Side-chain substitutions in a nanobody against a Streptomyces DUF4259 protein

The target was a DUF4259 domain-containing protein from Streptomyces: MRSSSRGRVHSPSLTTTPTTRETAMLSTAEILRRTAGAISFFGLHTGEQFAASDSDALDVCAAIYLVAESGMLPAEFKTDENVSLAIIGASAPAMAAIRTLSGSLITPAPYTEIAPGLEIPDYIEHVSHWATTKHMFADRPPAVSEVIGALHRAAQAADALTALPRQTERSAA

The starting binder was a nanobody (VHH) of 115 residues: QLQLVESGGGLVQAGGSMRLSCAASRNIEDRFVGWHRQAPGKQRELVAKIYFGQTIYADSVKGRFTISRDNTKNTVYLQMNSLKVEDTAVYYCAAGDRFNKFEYWGQGTQVTVSS

Co-folded model of the target and the binder:
């Protein structure tokens, strides 16, 4: 867990000094809700790479990463798809939100071979492809408002999962 | 009810610097905040906006103005350097709701740049 004080380069200047311990860890639902805000703020990118080269627009997965990682926006999102995939894939909170959104879509995640005979679901590809291409039963890609709506519905699904009865490590709060 | 109060405006000579502040009545960490300005006889225009430490600037102010945020004080700043007479305007702070519409506005602070 890292405070947002590292949000510029190594977050030394975004100082928070809460009276209570206020960690910067966002729930999956909150990441998804704030991602809807990020898409409105930056614009939705639907072309190659994870960020537009000629505007501020972001791919949905890049926007999720930005929210999940306290506003970090790697330059590689504009220039290097494979490095970007690795960066996003290494963020546990971003990937939790991406998996949740992927699971809320009508279509299942495709599988990608990462070694001979070993395939894993490709949640980043699922979400990015869904947001940028015409589905075979639709006449156009989803509108920005439909992407925002899907983010909110996925956040609702994430909230419902946290409401299920279970043991929690924070029972002594 | 979120309330925004701008401060720091006034008279400054061209080439000078000035810092505006926008104090919010409650935590606005989850909101994007923007500075807008309106010169006499012109339409209000976005100057700068900030969300999660990411910033977007109007072309006319890039390299001269810096928006920043201090969440411990619920305050957003606009540092204005290399001021020009054309920067003369009333400056407004605005905050978006969670659906990213600028819904909350301050009453504005006058900035006057003299040659």
């Amino acid at each position: 867990m890292r405070s947002s004080s590292r949000g510029r380069v190594h977050s030394p200047s975004l100082t928070t000094t809460p009276t209570t311990r206020e960690t910067a860890m966002l729930s999956t639902a909150e990441i998804l809700r704030r991602t809807a805000g990020a898409i409105s703020f930056f614009g939705l990118h639907t072309g190659e790479q994870f960020a537009a080269s000629d505007s501020d627009a972001l791919d949905v997965c890049a926007a999720i990463y930005l929210v999940a990682e306290s506003g970090m926006l790697p330059a590689e999102f504009k220039t290097d798809e494979n490095v970007s995939l690795a960066i996003i894939g290494a963020s546990a909170p971003a990937m939790a939100a991406i998996r949740t959104l992927s699971g809320s879509l009508i279509t299942p995640a495709p599988y990608t071979e990462i070694a001979p005979g070993l395939e894993i679901p490709d949640y980043i590809e699922h979400v990015s492809h869904w947001a940028t291409t015409k589905h075979m039963f639709a006449d156009r890609p989803p509108a920005v408002s439909e992407v925002i709506g899907a983010l909110h519905r996925a956040a609702q699904a994430a909230d419902a999962l946290t409401a299920l009865p279970r043991q929690t490590e924070r029972s002594a709060a | 009810q979120l309330q925004l109060v701008e401060s720091g405006g006034g008279l400054v000579q061209a080439g000078g610097s000035m810092r505006l502040s926008c104090a919010a009545s409650r935590n606005i960490e989850d909101r994007f905040v923007g500075w807008h300005r309106q010169a006499p006889g012109k339409q209000r225009e976005l100057v700068a906006k900030i969300y999660f430490g990411q910033t977007i600037y109007a072309d006319s102010v890039k390299g001269r103005f810096t928006i920043s945020r201090d969440n411990t004080k619920n305050t957003v700043y606009l540092q204005m350097n290399s001021l020009k007479v054309e920067d003369t305007a009333v400056y407004y702070c605005a905050a978006g709701d969670r659906f990213n519409k600028f819904e909350y506005w301050g009453q504005g602070t006058q900035v006057t740049v003299s040659s």

The site was mostly helical. It took in a stretch of the target from Glu30 to Phe42, along with Leu66, Val67 and a patch from Ser145 to His152, while loops supplied Asp56 and Gly71. Residues are numbered sequentially along each chain, without an antibody numbering scheme.

Each step made one substitution in the parent, meaning the best design up to that point. All structures and binding outcomes here were predicted by computation, and none was measured.

Step 1. Phe52→Ser, in the binder's CDR2 loop, lowered predicted affinity. Neither the starting design nor the variant could be placed reliably on the target, so there were no contacts to explain the cost of trading an aromatic ring for a small polar group. Phe52 stayed.

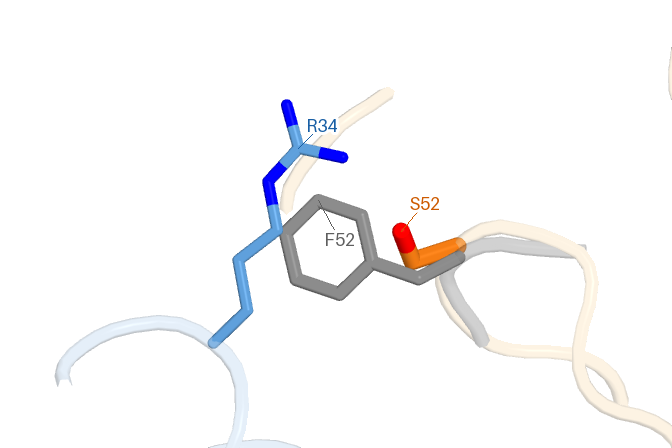
Phe52→Ser near target Arg34, with the old side chain in gray, the new one in orange and the target in blue. Each close-up shows one of several predicted models, with close polar atoms joined by dashes; the description keeps to bonds found in a majority of the models.

Step 2. Arg98→Ala, in CDR3, raised predicted affinity sharply. The binder now took up a well-defined position, with Ala98 resting against target Ala36 and its backbone hydrogen-bonded to target Ser40. A backbone bond needs a close approach, which the long, positively charged arginine may have prevented. This variant became the parent.

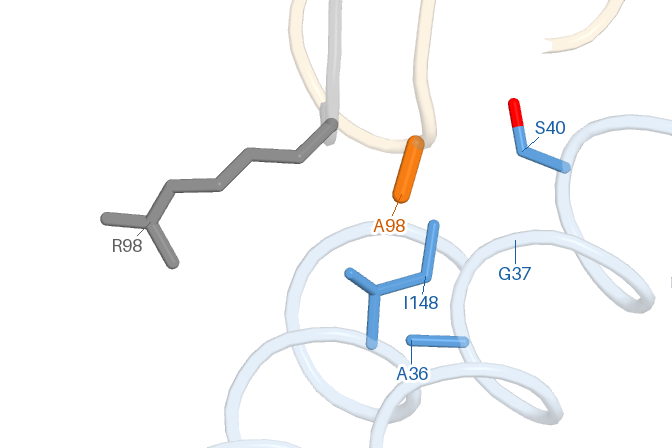
Arg98→Ala with target Ala36, Gly37, Ser40 and Ile148, the old binder laid onto the new pose.

Step 3. With Tyr51→Ile, in CDR2, the nanobody was predicted to bind far worse. In the parent, the tyrosine lay across target Gly37, Ala38 and Phe41 and made a hydrogen bond to the backbone of target Arg34. The variant had no dependable placement. Glycine and alanine leave a shallow spot on a helix, which probably suited a flat ring better than a short, branched chain.

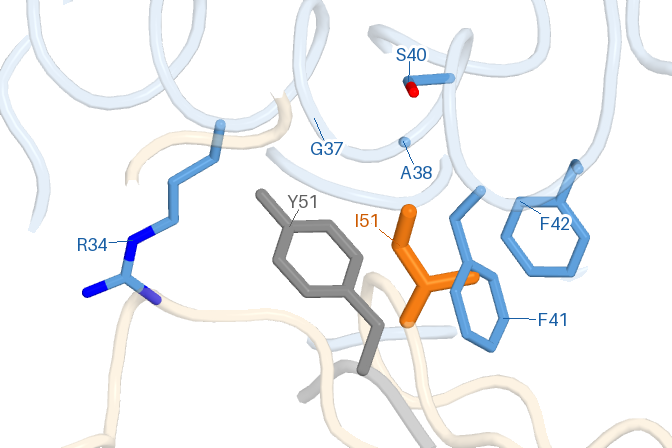
Tyr51→Ile laid onto the parent's pose, with target Arg34, Gly37, Ala38 and Phe41.

Step 4. Phe52→Gln was expected to reduce affinity greatly. The parent's phenylalanine leaned on target Arg34, whereas glutamine only grazed it. An aromatic ring offers a broad face to an arginine side chain, and the narrower, flexible amide seemed a poor replacement.

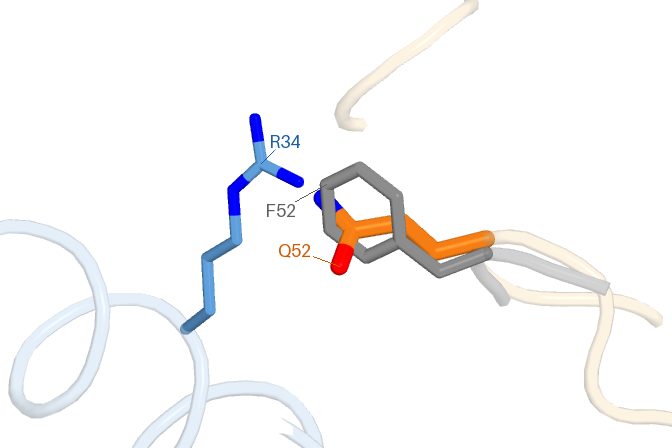
Phe52→Gln beside target Arg34.

Step 5. Gln54→Lys, also in CDR2, made binding much less likely, by the model. Gln54 had touched target Phe42 and Leu66 and formed a hydrogen bond with the backbone of target Gly71. With lysine, the model found no convincing arrangement of the complex. A positive charge may have been costly beside those hydrophobic side chains.

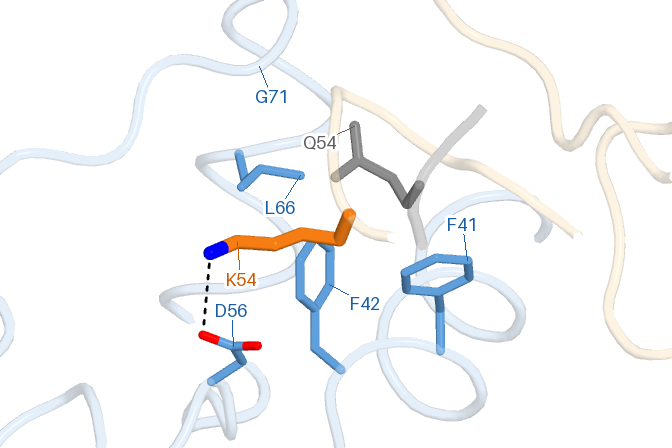
Gln54→Lys among target Phe41, Phe42, Asp56, Leu66 and Gly71.

Step 6. After Ala98→Tyr, predicted affinity fell steeply. Alanine's close fit at target Ala36 and Ser40 gave way to an uncertain placement of the whole binder. Tyrosine is uncharged, yet it shared this behavior with arginine, which suggested that bulk was the problem at position 98. The parent kept its alanine.

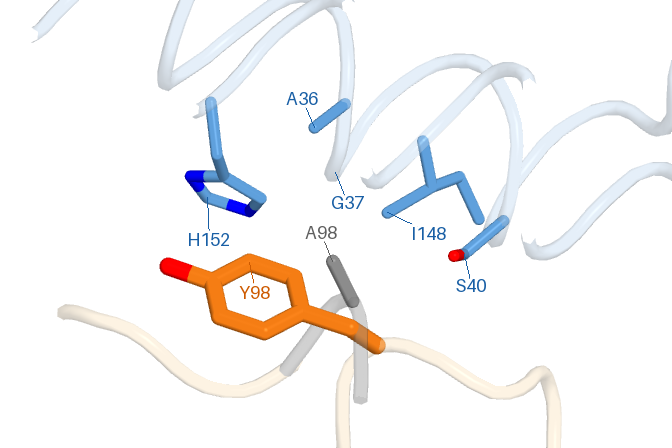
Ala98→Tyr with target Ala36, Gly37, Ser40, Ile148 and His152.

Step 7. Phe52→Glu brought a large decrease in predicted affinity. Glutamate stayed against target Arg34, as phenylalanine had, and added a salt bridge to it, so the contacts alone did not explain the drop. One possibility is that the charge pair could not repay the loss of the ring and the cost of drawing a carboxylate away from water.

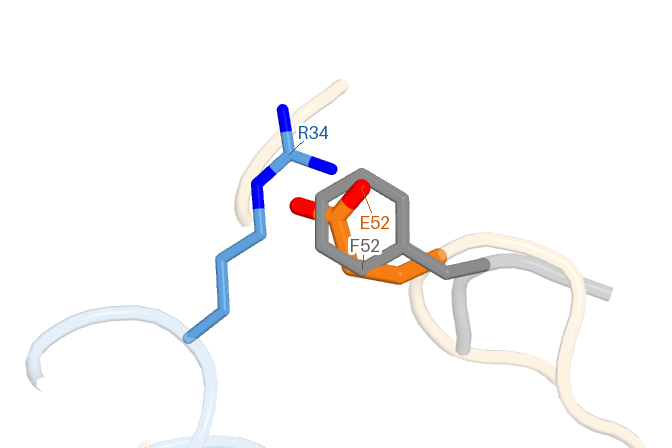
Phe52→Glu next to target Arg34.

Step 8. The CDR2 substitution Ile56→Met gave a design predicted to bind much worse. Methionine met the same target residues as isoleucine, namely Phe41, Phe42 and Asp56. However, the binder shifted, and its Gln54 lost contact with target Leu66. The longer, unbranched side chain may have fitted only at the expense of its neighbor.

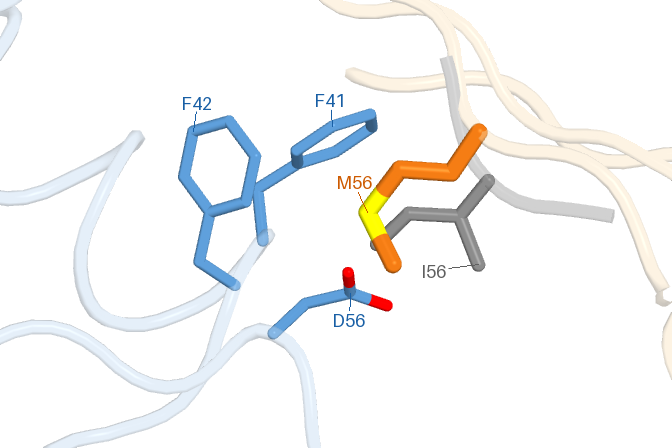
Binder Ile56→Met with target Phe41, Phe42 and Asp56.

Step 9. Tyr51→Leu sent predicted affinity far below the parent's. No trustworthy complex emerged for the variant. Leucine is hydrophobic, but it has neither a flat ring to lay over target Gly37, Ala38 and Phe41 nor a hydroxyl to offer the backbone of target Arg34. As with isoleucine, a greasy side chain appeared insufficient.

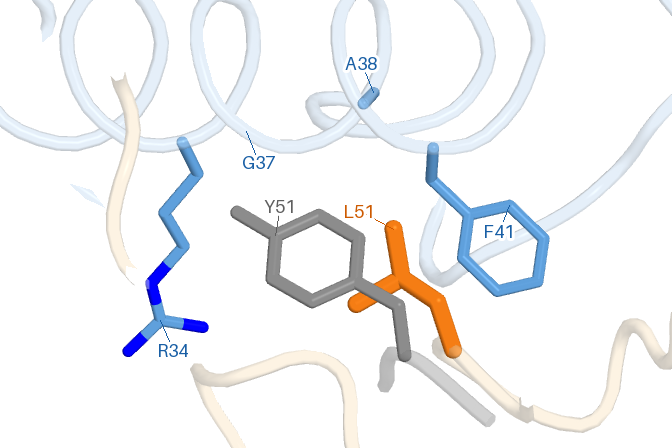
Tyr51→Leu with target Arg34, Gly37, Ala38 and Phe41.

Step 10. Tyr51→His left the nanobody far less likely to bind, by the model. Histidine retained a ring and the ability to form hydrogen bonds, yet the binder's position became unresolved. Its smaller, more polar ring perhaps could not span the target from Phe41 to the Arg34 backbone as tyrosine had.

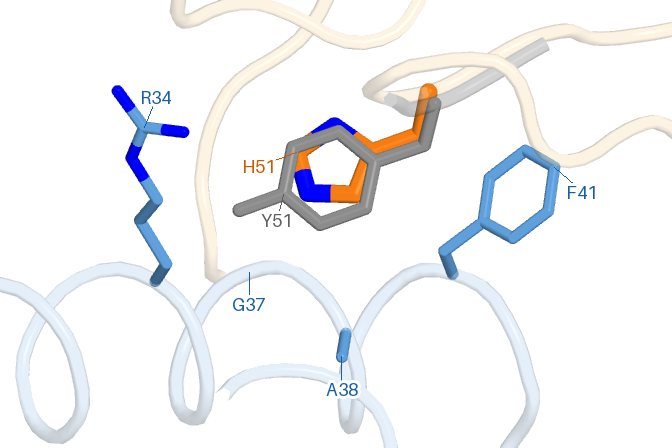
Tyr51→His alongside target Arg34, Gly37, Ala38 and Phe41.

Step 11. With Phe99→Ser, in CDR3, predicted affinity decreased sharply. Phenylalanine had nestled against target Ile148 and His152, while serine kept no consistent contact. The binder moved, bringing its Gln54 against target Leu73 but breaking the backbone hydrogen bond between its Ala98 and target Ser40. The ring therefore seemed to help seat CDR3 as well as covering its own patch.

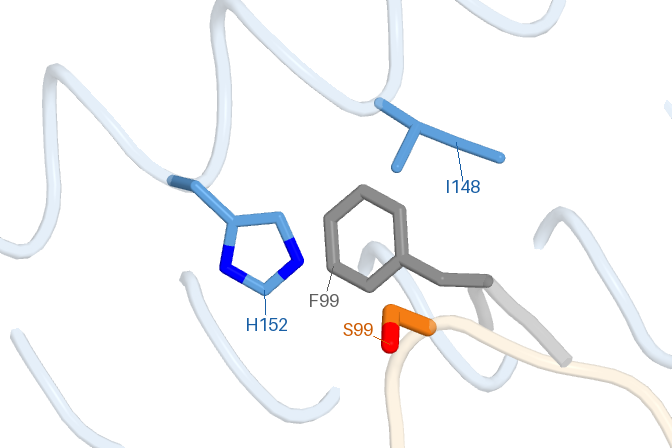
Phe99→Ser near target Ile148 and His152.

Step 12. Phe52→Asp was predicted to bind far worse than the parent. Aspartate replaced the ring's packing against target Arg34 with a salt bridge. Next door, binder Tyr51 lost its hydrogen bond to that arginine's backbone and its contact with target Ala38. Both acidic residues had now paired with Arg34 and fared badly, suggesting that a packing surface mattered more here than an opposite charge.

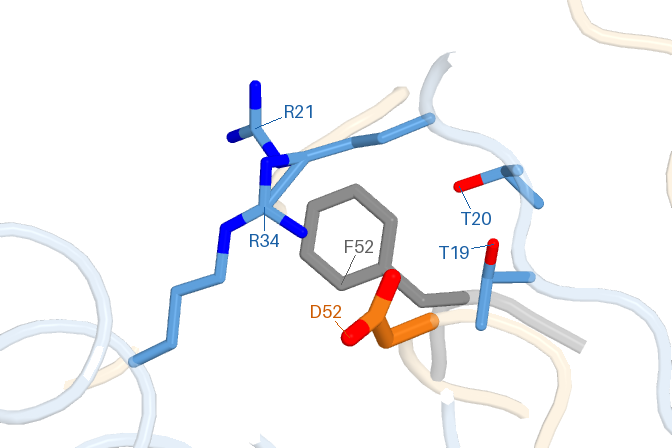
Phe52→Asp with target Thr19, Thr20, Arg21 and Arg34, the old binder laid onto the new pose.

Step 13. Tyr51→Asn was expected to reduce affinity by a wide margin. Once again, the model could not settle where the binder sat. Asparagine can hydrogen-bond to a backbone, but it was probably too short to reach target Arg34 while also covering Gly37, Ala38 and Phe41. Tyr51 remained in the parent.

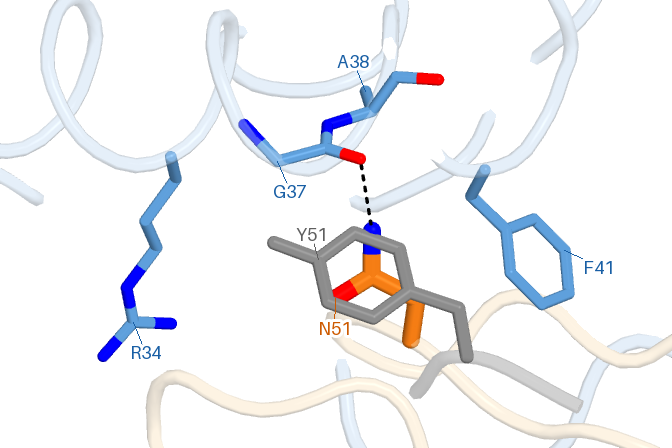
Tyr51→Asn shown with target Arg34, Gly37, Ala38 and Phe41.

Step 14. Ile56→Gln caused a steep fall in predicted affinity. Isoleucine had sat against target Phe41, Phe42 and Asp56, whereas the glutamine variant lacked a reliable binding position. A polar amide is a plausible mismatch for the phenylalanines. Since methionine had also done poorly, isoleucine's compact, branched shape probably counted too.

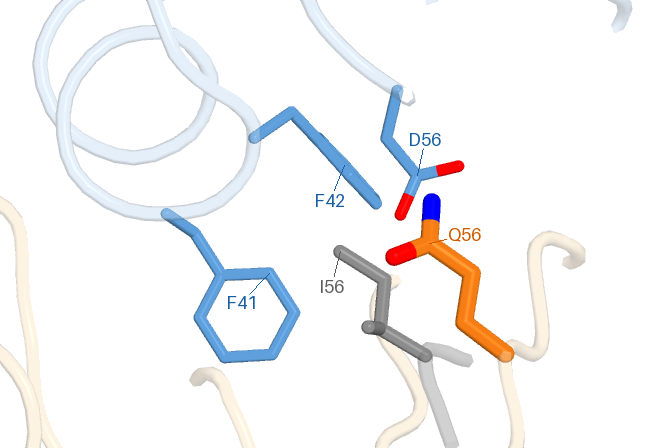
Binder Ile56→Gln beside target Phe41, Phe42 and Asp56.

Step 15. Gln54→Phe increased predicted affinity. The ring gave up glutamine's hydrogen bond to the backbone of target Gly71, kept the contacts with target Phe42 and Leu66, and also reached Phe41 and Val67. Fuller coverage of this hydrophobic patch apparently outweighed the lost bond. The variant, carrying Phe54 and Ala98, became the parent.

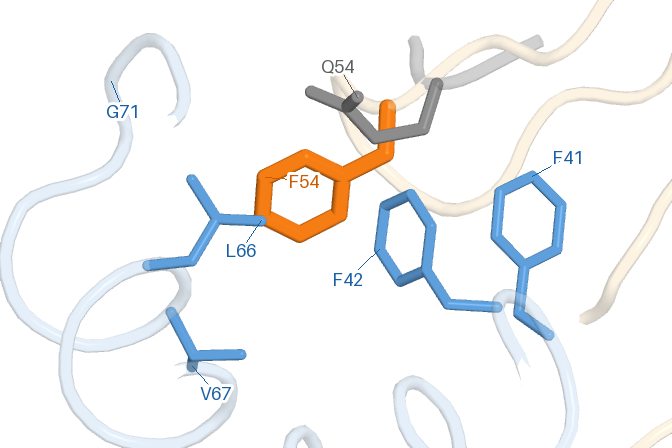
Gln54→Phe among target Phe41, Phe42, Leu66, Val67 and Gly71.

Step 16. Phe54→Met left predicted affinity about the same. Like phenylalanine, methionine lay against target Phe42, Leu66 and Val67, though it touched Ala38 in place of Phe41. The patch seemed to accept a sizeable nonpolar side chain with or without a ring. With no clear gain, Phe54 was retained.

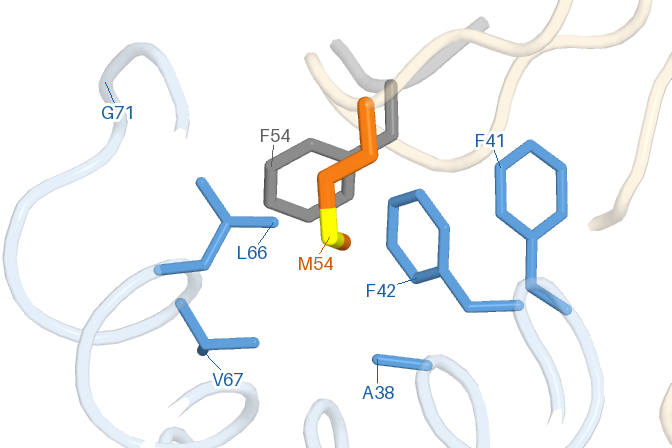
Phe54→Met with target Ala38, Phe41, Phe42, Leu66 and Val67.

Step 17. With Ala98→Asp, the nanobody was predicted to bind about as well as the parent. The binder shifted but preserved the hydrogen bond from the backbone of residue 98 to target Ser40. Aspartate also touched target Gly37 and hydrogen-bonded to target His152, with no evident net benefit. Its tolerance fitted the idea that this position had room for short side chains, and Ala98 stayed.

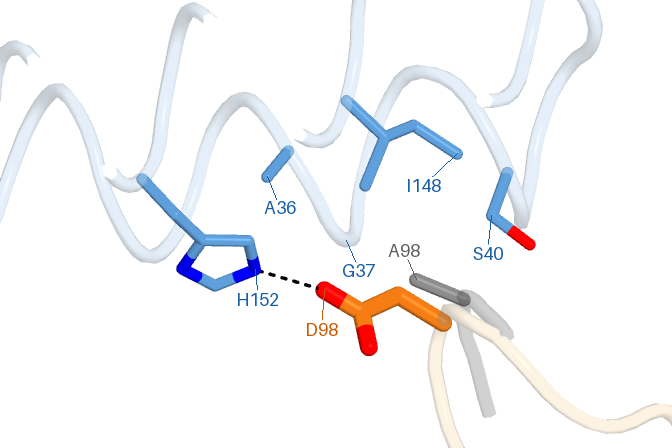
Ala98→Asp with target Ala36, Gly37, Ser40, Ile148 and His152.

Step 18. Phe32→Ile, in CDR1, was expected to enhance affinity. Phenylalanine had contacted target Gly37, Ser40 and Phe41, while isoleucine touched only Phe41. Elsewhere, binder Ala98 came against target Ile148, and binder Lys101 gained a hydrogen bond to the backbone of target Ser40. The smaller side chain may have let CDR3 settle closer, and the substitution was kept.

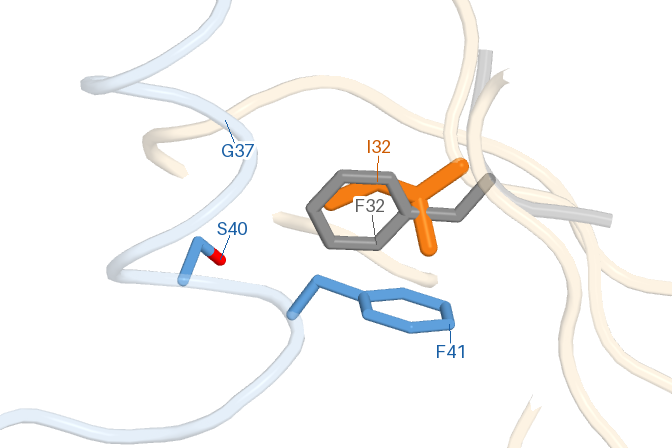
Phe32→Ile near target Gly37, Ser40 and Phe41.

The best design overall combined Arg98→Ala, Gln54→Phe and Phe32→Ile. It had a confidently modelled interface and was predicted to bind far better than the start.

Its sequence was: QLQLVESGGGLVQAGGSMRLSCAASRNIEDRIVGWHRQAPGKQRELVAKIYFGFTIYADSVKGRFTISRDNTKNTVYLQMNSLKVEDTAVYYCAAGDAFNKFEYWGQGTQVTVSS

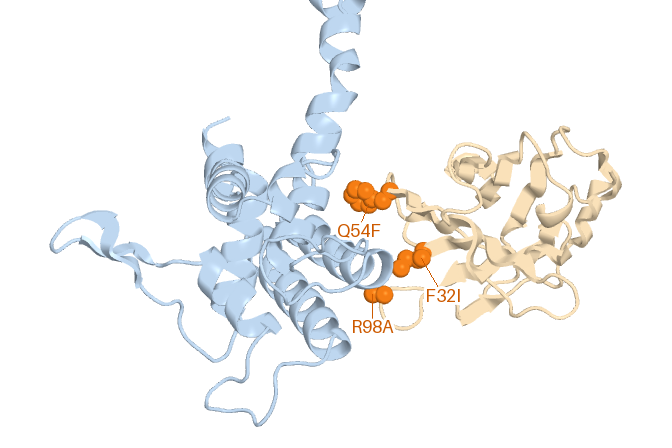
The whole final complex, with the target in pale blue, the binder in pale orange and the side chains that differ from the start as orange spheres.

The predictions favored a binder that gathered aromatic and hydrophobic side chains around the target helix bearing Arg34, Phe41 and Phe42, largely through CDR2. Binder position 51 called for tyrosine, with its ring over the helix and its hydrogen bond to the target backbone. Position 52 did best with phenylalanine against target Arg34. Position 54 suited a large nonpolar residue, either phenylalanine or methionine, and position 56 preferred the branched isoleucine. Binder Lys49 also lay against target Phe41 and bonded to its backbone, but was never varied.

In CDR3, the model favored a short side chain at 98, alanine or aspartate, with its backbone bonded to target Ser40, and phenylalanine at 99 against target Ile148 and His152. In CDR1, isoleucine at 32 was preferred to phenylalanine, possibly because it left room for Ala98 and Lys101 to engage the target.

The predictions argued against bulk at binder position 98, lysine at 54, long flexible chains at 56, serine at 99, and every replacement tried for the rings at 51 and 52. That included the acidic residues at 52, whose salt bridges to target Arg34 looked attractive but came with much lower predicted affinity.